Student: A phenylalanine near the start of the target chain stands out in a site of strands studded with acidic residues. The target is large ribosomal subunit protein eL31 from Halobacterium salinarum, and its partner is a 64-residue minibinder with two helices.

Target: MSASEFDDRFVTVPLRDVTKVPSHERAGEAMNIIRQHLAKQFAVDEDAVRLDPSINDAVWSEGNNNPPRKLRVHAGSFAEDGETVVEADYEG

Starting binder: SEERRRRVEKKIRFMERMTDMMVERRARKREKGKDARLFSRAALVAKFERVKARHRARILAAAQ

Modelled complex:
């Protein structure tokens, strides 16, 4: 890509696999699932994905044991000189 | 309207944060010696300030 590109969209991340870990680890696992999903969807390494604290707040809003079954996040990507980064936050 | 203006401002903030993230990633790669062809941090900042200005203008124009 010879020019910079910016794009943003809403992405719904399924979180049902969070039930595969003990209940006290589920909010943390939800954050891992979100990062992995976005990395795959935007074809970037996980370390190129930044999750805003608002996503963590949304995941923990009903307590450590009760993350939502899915979460719709606002994700943007920015590509320059063949390298891409992604950031996501939650505003509903 | 105020809601449209808020969405435009959020989109600009998103773009600016991601651009800053890109600068930091490239600067760290250079500092670790992984690619000597990478621009200095100062040169990267200058380059990406111009990139931010272009994208800001594009976002504002698309909102009209």
């Amino acid at each position: 890509m010879s020019a910079s590109e910016f794009d943003d969209r809403f992405v719904t991340v399924p979180l049902r696999d969070v039930t595969k870990v003990p209940s006290h680890e589920r909010a943390g696992e939800a954050m891992n699932i979100i990062r992995q999903h976005l990395a795959k969807q935007f074809a970037v390494d996980e370390d190129a994905v930044r999750l805003d604290p608002s996503i963590n707040d949304a995941v923990w809003s009903e307590g450590n044991n009760n993350p939502p079954r899915k979460l719709r996040v606002h994700a943007g990507s920015f590509a320059e000189d063949g390298e891409t980064v992604v950031e996501a936050d939650y505003e509903g | 309207s105020e809601e449209r203006r808020r969405r435009v401002e959020k989109k600009i903030r998103f773009m600016e944060r991601m651009t800053d993230m890109m600068v930091e990633r490239r600067a760290r790669k250079r500092e670790k010696g992984k690619d000597a062809r990478l621009f200095s941090r100062a040169a990267l900042v200058a380059k990406f300030e111009r990139v931010k200005a272009r994208h800001r203008a594009r976002i504002l124009a698309a909102a009209q």

How should I read the comparisons?

Tutor: Every structure and outcome here is predicted, and none is measured. Each trial alters the current lead, initially the starting binder. Changed residues are the binder's, and the partners they touch, like that phenylalanine, Phe6, are the target's.

Student: On the first helix, Lys10 hydrogen-bonds to His74 and forms salt bridges with Asp89 and Glu91. Would serine in place of Lys10 disrupt binding?

Tutor: Yes, predicted binding suffers. No reliable pose emerges, but serine is probably too short for those partners, and it lacks the charge.

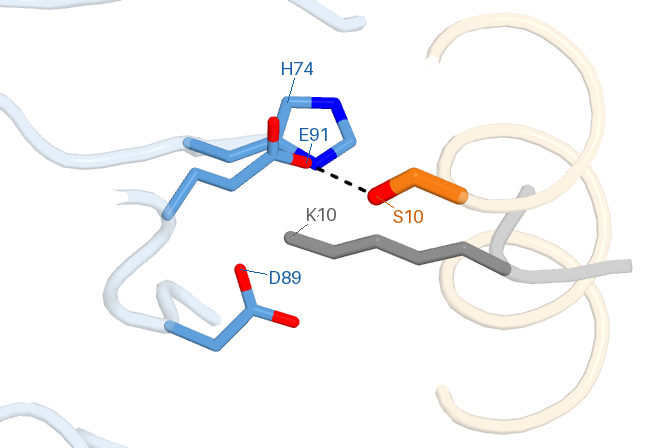
Serine (orange) in place of binder Lys10 (gray), with target His74, Asp89 and Glu91 (blue). In every panel, a dashed line is a polar contact in that particular model; the discussion ignores those that don't recur across predictions.

Student: Met18, mid-helix, rests against Phe6, Gly76, Ser77, Phe78, Val86 and Glu87. By your best estimate, does glycine in place of Met18 strengthen, weaken or preserve binding?

Tutor: Preserves it, by this estimate, so the lead stays. Glycine only grazes Phe78, Val85 and Glu87, and binder Ile59 leaves Phe6. The contacts don't explain why this costs so little.

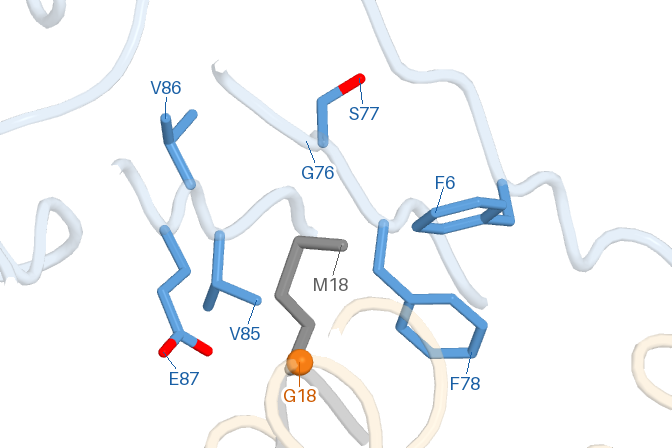
Glycine in place of Met18, with target Phe6, Phe78, Val85 and Glu87.

Student: Lys11 touches Phe6 and pairs with Asp8, while Phe14 covers Phe6, His74 to Gly76 and Glu87 to Asp89. Do arginine in place of Lys11 and leucine in place of Phe14 give better affinity than the current lead has?

Tutor: No, about equal predicted affinity, and neither is kept. Arg11 retains Asp8, Leu14 touches only Glu87, and binder Lys10 loses its hydrogen bond. Binder His55 gains Phe6, perhaps compensating.

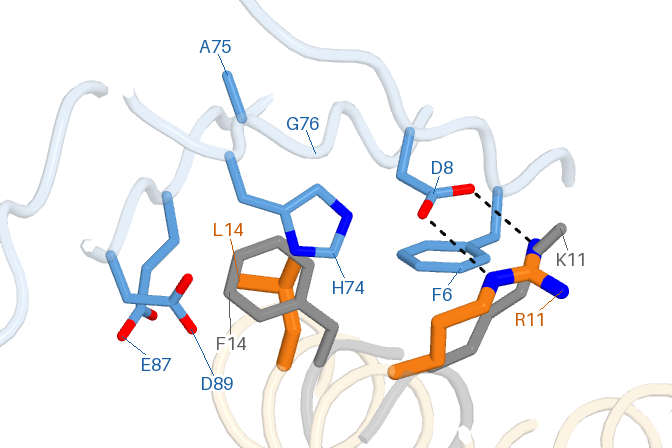
Arginine and leucine in place of Lys11 and Phe14, with target Phe6, Asp8 and Glu87.

Student: Arg25 pairs with Asp47 and Glu83 and touches Ala48. Would aspartate in place of Arg25, with histidine in place of the strand-covering Phe14, disrupt binding?

Tutor: Yes, binding is predicted to weaken, with no dependable pose. Aspartate may repel the acids, and histidine may be too polar, but their effects can't be separated.

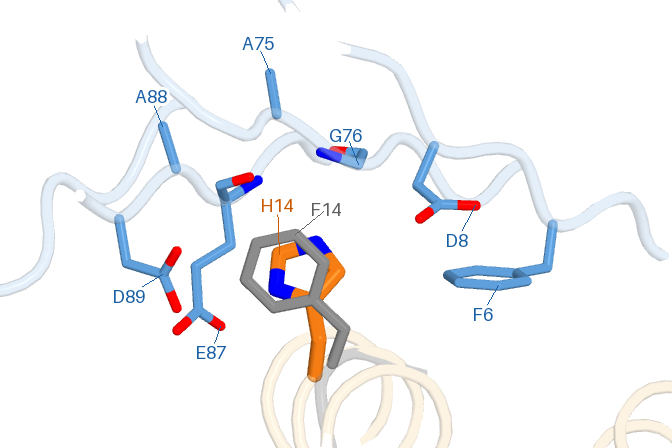
Histidine in place of Phe14, overlaid on the earlier pose, with target Phe6, Gly76 and Glu87.

Student: Arg17 bridges Glu87 and Asp89, close to the target's like-charged Arg50. What is your estimate for leucine in place of Arg17, plus proline in place of Phe14 a turn away?

Tutor: Binding weakens greatly, by this estimate, and the binder's placement is uncertain. Proline may distort the helix, while leucine cannot form salt bridges; either could be responsible.

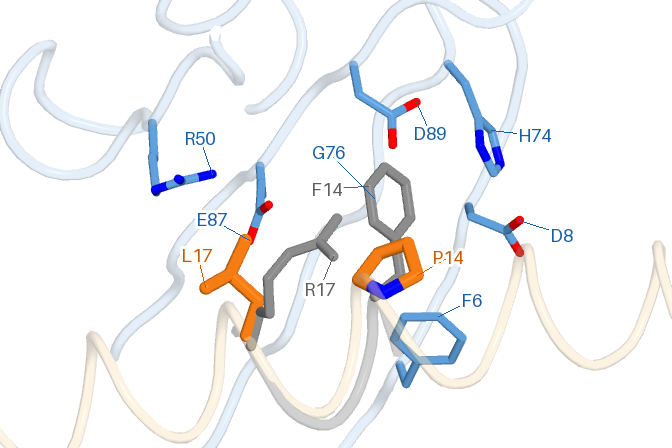
Proline and leucine in place of Phe14 and Arg17, overlaid on the earlier pose, with target Arg50, Glu87 and Asp89.

Student: Does tyrosine in place of Met18, which lies against Phe6 and Phe78, give better affinity?

Tutor: No, poorer predicted affinity. There is no trustworthy pose to inspect, but a rigid ring with a hydroxyl may fit badly so close to the strands.

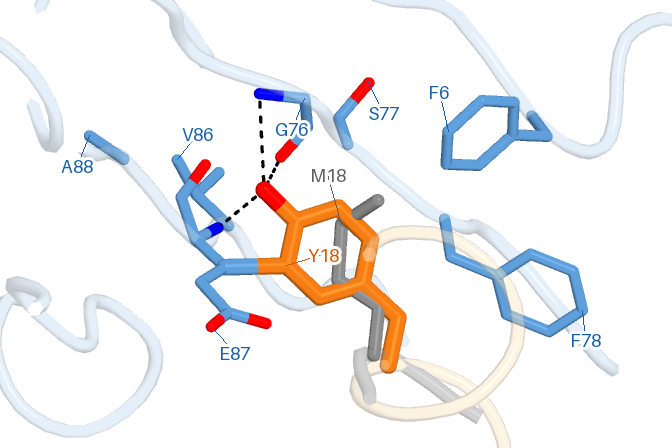
Tyrosine in place of Met18, with target Phe6, Gly76 and Phe78.

Student: Would threonine in place of Phe14, over His74 and Gly76, disrupt binding?

Tutor: Yes, modelled binding is weaker, and the new contacts are uncertain. Threonine is small, polar and less comfortable in helices, so it probably covers this patch poorly.

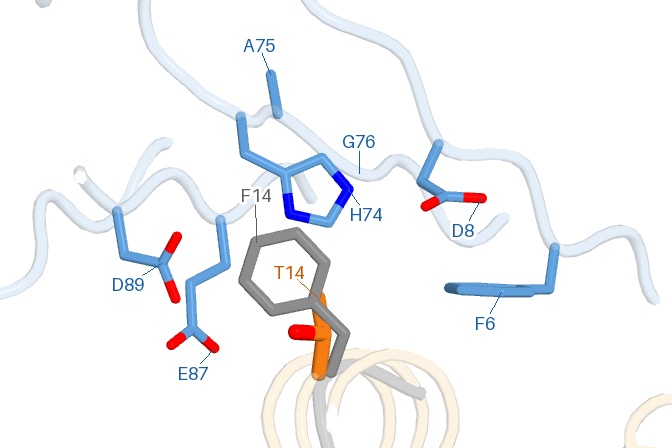
Threonine in place of Phe14, overlaid on the earlier pose, with target His74, Gly76 and Glu87.

Student: Would you estimate that arginine in place of Lys10, beside His74, Asp89 and Glu91, strengthens, weakens or preserves binding?

Tutor: Preserves it, by this estimate, and lysine stays. Arginine keeps the hydrogen bond and both salt bridges. Set beside serine, that suggests reach and positive charge are what count.

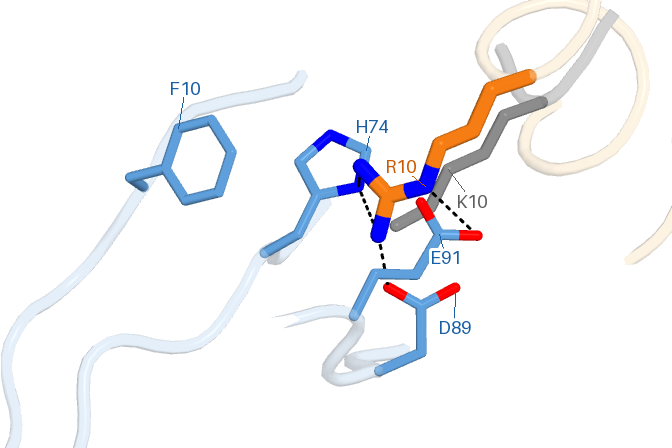
Arginine in place of Lys10, with target His74, Asp89 and Glu91.

Student: On the second helix, His55 hydrogen-bonds to Ser4 and leans on Glu5. Does asparagine in place of His55 improve affinity?

Tutor: No, computed affinity is about equal, so histidine remains. Asparagine merely brushes Phe78, suggesting that the bond to Ser4 is dispensable.

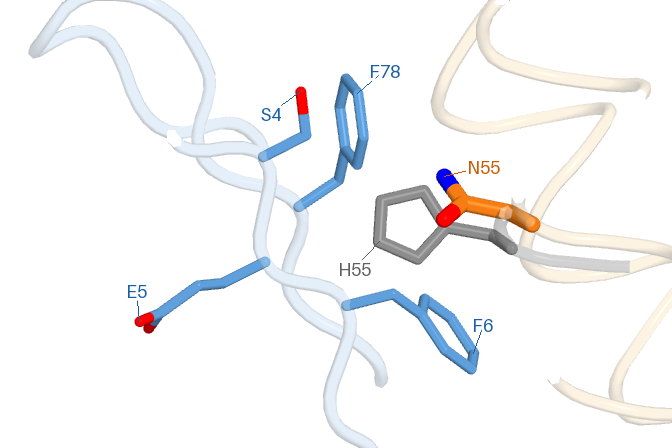
Asparagine in place of His55, with target Ser4, Glu5 and Phe78.

Student: Back on the first helix, Met22 meets Phe78, Glu83, Thr84 and Val85. Would isoleucine in place of Met22 disrupt binding?

Tutor: No, predicted binding looks undisturbed, and the lead is unchanged. Isoleucine keeps all but Thr84, so another hydrophobic residue seems to serve. Binder Arg26 loses its bonds to Glu80 and Glu83, while binder Arg54 gains a salt bridge to Glu80.

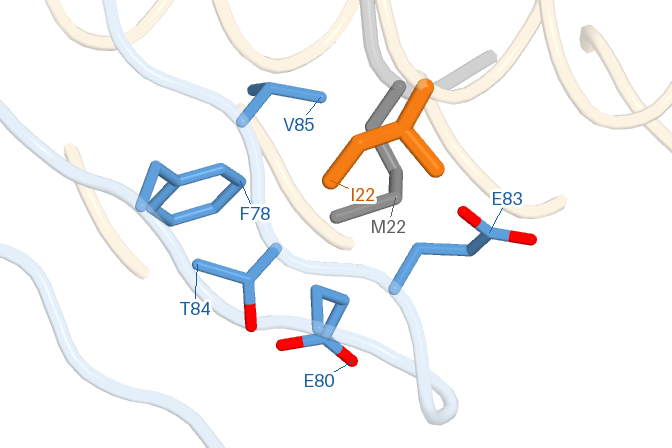
Isoleucine in place of Met22, with target Phe78, Glu83 and Val85.

Student: What is your best estimate for leucine in place of Met18, amid Phe6, Gly76 and Phe78?

Tutor: Binding strengthens greatly, by this estimate, and this becomes the current lead. Leucine trades Phe78 for Val85 and keeps methionine's other partners, while binder Arg26 gains a salt bridge to Glu80. Since glycine is tolerated and tyrosine is not, shape probably matters more than size: compact leucine may fill the space with less flexibility to lose than methionine.

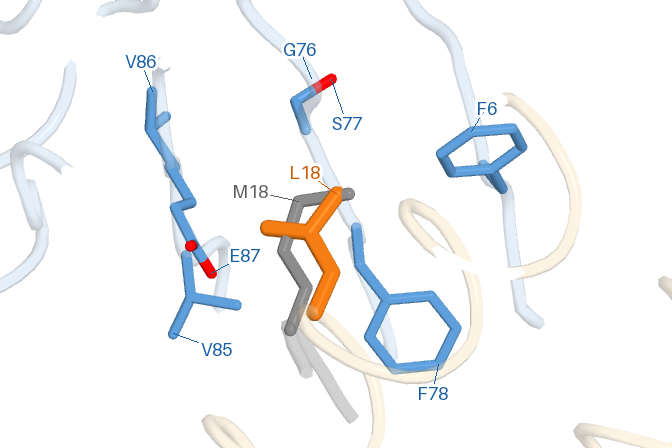
Leucine in place of Met18, with target Phe6, Gly76, Phe78 and Val85.

Student: Glu16, on the same helix, has no lasting target contact. Does tyrosine in place of Glu16 give better affinity than the current lead has?

Tutor: No, about equal predicted affinity, and it isn't adopted. Tyrosine finds no partner either, presumably because it faces away.

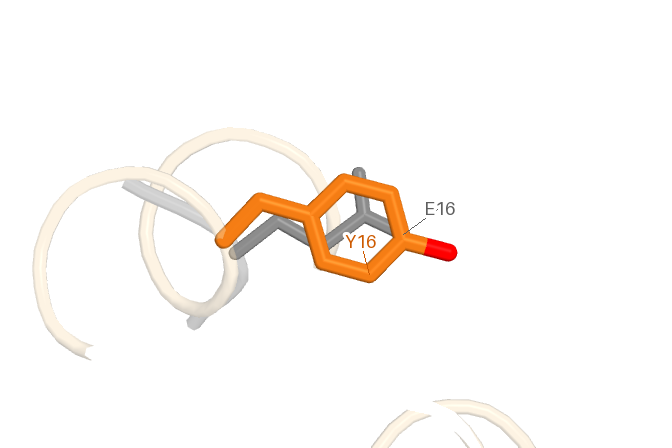
Tyrosine in place of Glu16, with no target residue near enough to draw.

Student: Met21 sits against Ala48, Arg50 and Val85. Arg26 hydrogen-bonds to the Glu80 backbone and pairs with Glu80 and Glu83. Would tyrosine in place of Met21 and histidine in place of Arg26 disrupt binding?

Tutor: Yes, predicted binding is severely disrupted, leaving no convincing pose. Tyrosine may crowd its neighbours and histidine may fall short of the acids, but neither can be singled out.

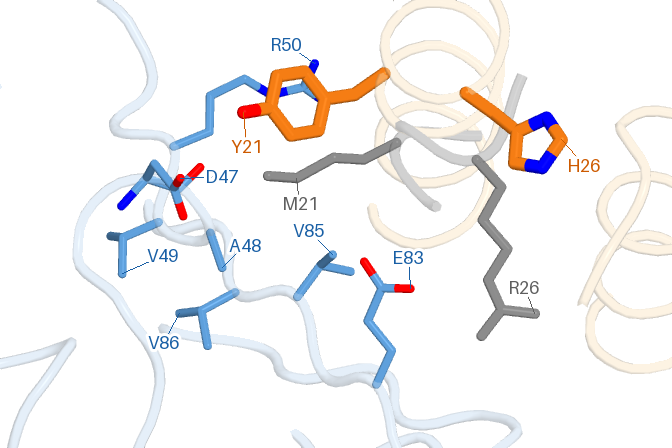
Tyrosine and histidine in place of Met21 and Arg26, overlaid on the earlier pose, with target Ala48, Arg50 and Glu83.

Student: Phe14 now touches Asp8, His74, Ala75, Gly76 and Glu87. Does leucine in place of Phe14, alone, strengthen, weaken or preserve binding?

Tutor: Strengthens, by this estimate, so Leu14 joins Leu18 in the lead. It touches His74, Gly76 and Glu87. Binder Leu18 gains Phe78 and binder Arg17 a backbone hydrogen bond with Arg50, though binder Lys10 loses its bond to His74. A smaller hydrophobic residue may let the helix settle. The earlier neutral trial includes Arg11 and Met18, so context seems to matter.

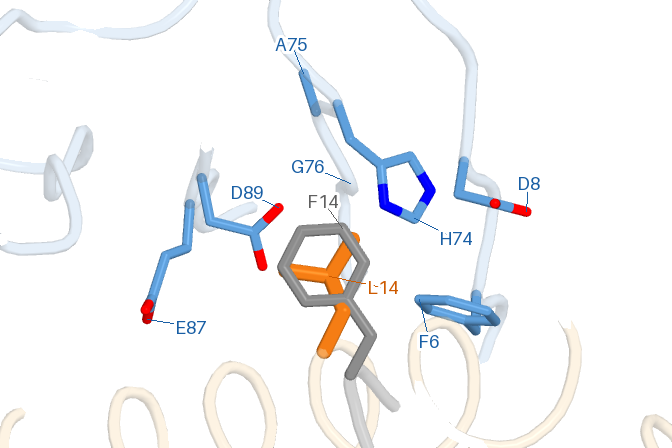
Leucine in place of Phe14, with target His74, Gly76 and Glu87.

Student: Neither Arg6 in the binder's first helix nor Lys34 in its loop contacts the target steadily. Do tyrosine in place of Arg6 and proline in place of Lys34 improve affinity?

Tutor: Yes, better predicted affinity, and both carry forward. Tyr6 just grazes Glu91; binder Lys10 regains its His74 bond, and binder Arg25 loses its Glu83 bridge. Proline might stiffen the loop, but the contacts offer no clear explanation, and neither change earns the credit alone.

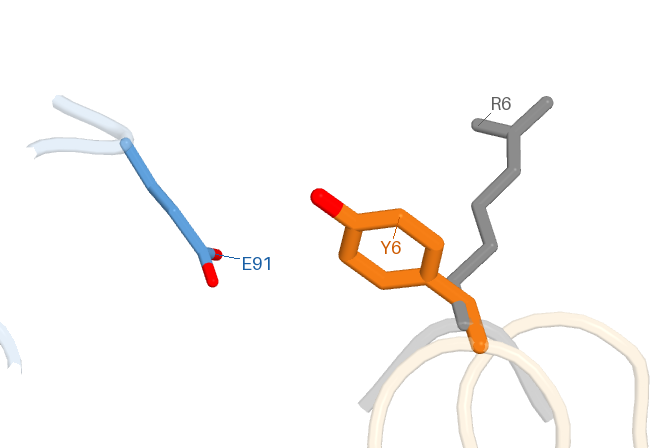
Tyrosine in place of binder Arg6, with target Glu91.

Student: Would arginine in place of Met22, now against Phe78, Glu83 and Val85, disrupt binding?

Tutor: Yes, modelled binding falls sharply, with no settled pose. Despite the acids nearby, a charge probably sits badly against Phe78 and Val85, which accept methionine or isoleucine.

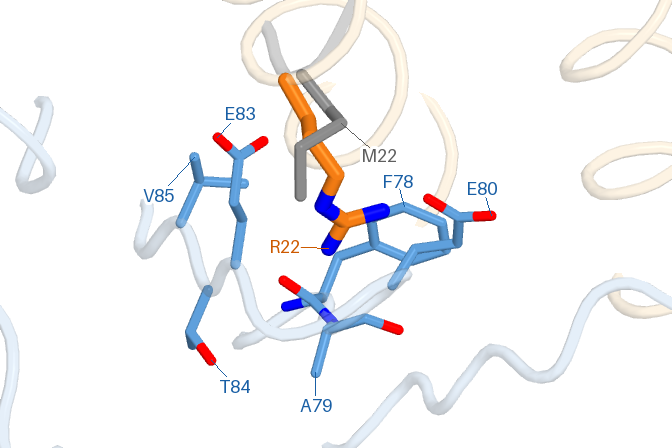
Arginine in place of Met22, overlaid on the earlier pose, with target Phe78, Glu83 and Val85.

Student: Arg54, on the second helix, only skims Ser2. What is your estimate for asparagine in place of Arg54?

Tutor: Binding is preserved, by this estimate, and the lead stands. Asparagine makes no lasting contact, and there is probably little to lose here.

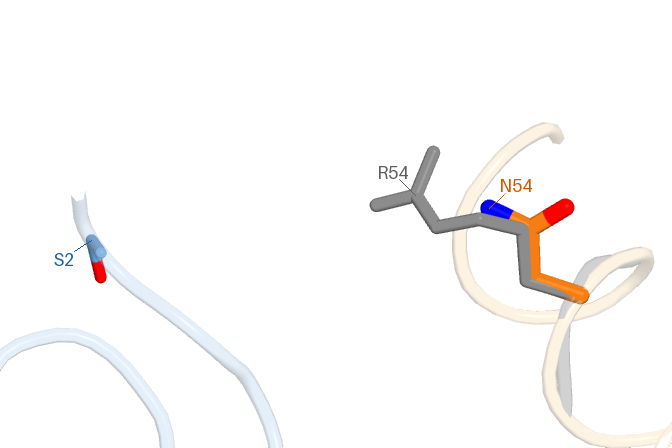
Asparagine in place of Arg54, with target Ser2.

Student: Leu14 now rests on Gly76 and Glu87. Does tyrosine in place of Leu14 give better affinity?

Tutor: No, far poorer predicted affinity, and no reliable pose. Phenylalanine fits here in earlier leads, so the hydroxyl may be the trouble, or this lead may leave less room for a ring.

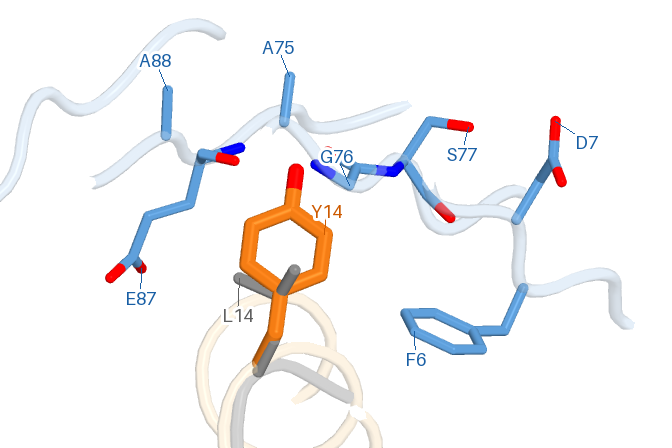
Tyrosine in place of Leu14, overlaid on the earlier pose, with target Phe6, Gly76 and Glu87.

Student: Would isoleucine in place of Arg26, the partner of Glu80 and Glu83, disrupt binding?

Tutor: Yes, predicted binding is badly disrupted. Isoleucine has no steady partner, and binder Arg17 loses its bond with Arg50. Added contacts from binder Met22 and Arg25 apparently cannot replace the salt bridges and backbone hydrogen bond of Arg26.

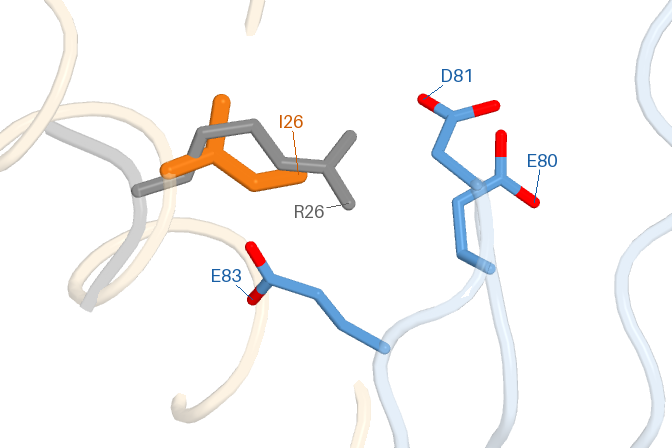
Isoleucine in place of Arg26, with target Glu80, Asp81 and Glu83.

Student: Which design comes out best overall?

Tutor: The one carrying Tyr6, Leu14, Leu18 and Pro34, which is predicted to bind far better than the start, with a confidently modelled interface.

Final binder: SEERRYRVEKKIRLMERLTDMMVERRARKREKGPDARLFSRAALVAKFERVKARHRARILAAAQ

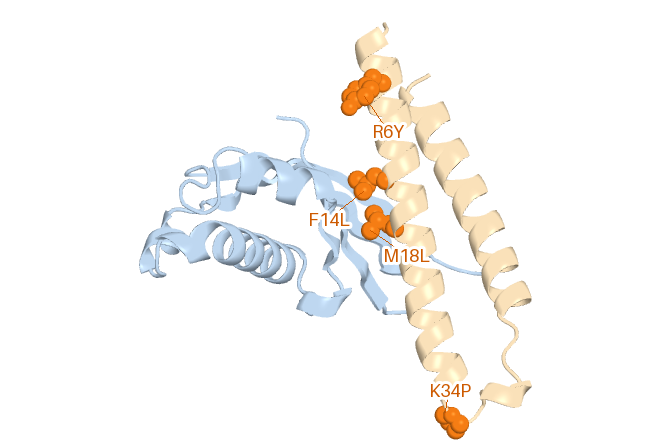
The final complex, with the target pale blue, the binder pale orange and side chains that differ from the start as orange spheres.

Student: So what does this target want from a binder?

Tutor: The predictions favor a hydrophobic stripe along the first helix, laid across the target's Phe6, Gly76, Phe78 and Val85. Leucine does best of the residues tried at binder position 18 and, alongside it, at 14, while 22 takes methionine or isoleucine. The binder's Met15, Met21, Phe48, Val51 and Ile59 complete the packing, though none is varied alone.

Around that stripe, they favor long, positive side chains: lysine or arginine at 10 for the target's Asp89 and Glu91, and especially arginine at 26 for Glu80 and Glu83. The binder's Lys11, Arg17, Arg25, Lys29 and Lys47 add further modelled salt bridges, whereas positions 16, 54 and 55 look forgiving. The predictions argue against tyrosine at 14 or 18, threonine at 14, arginine at 22, and giving up the positive charge at 10 or 26.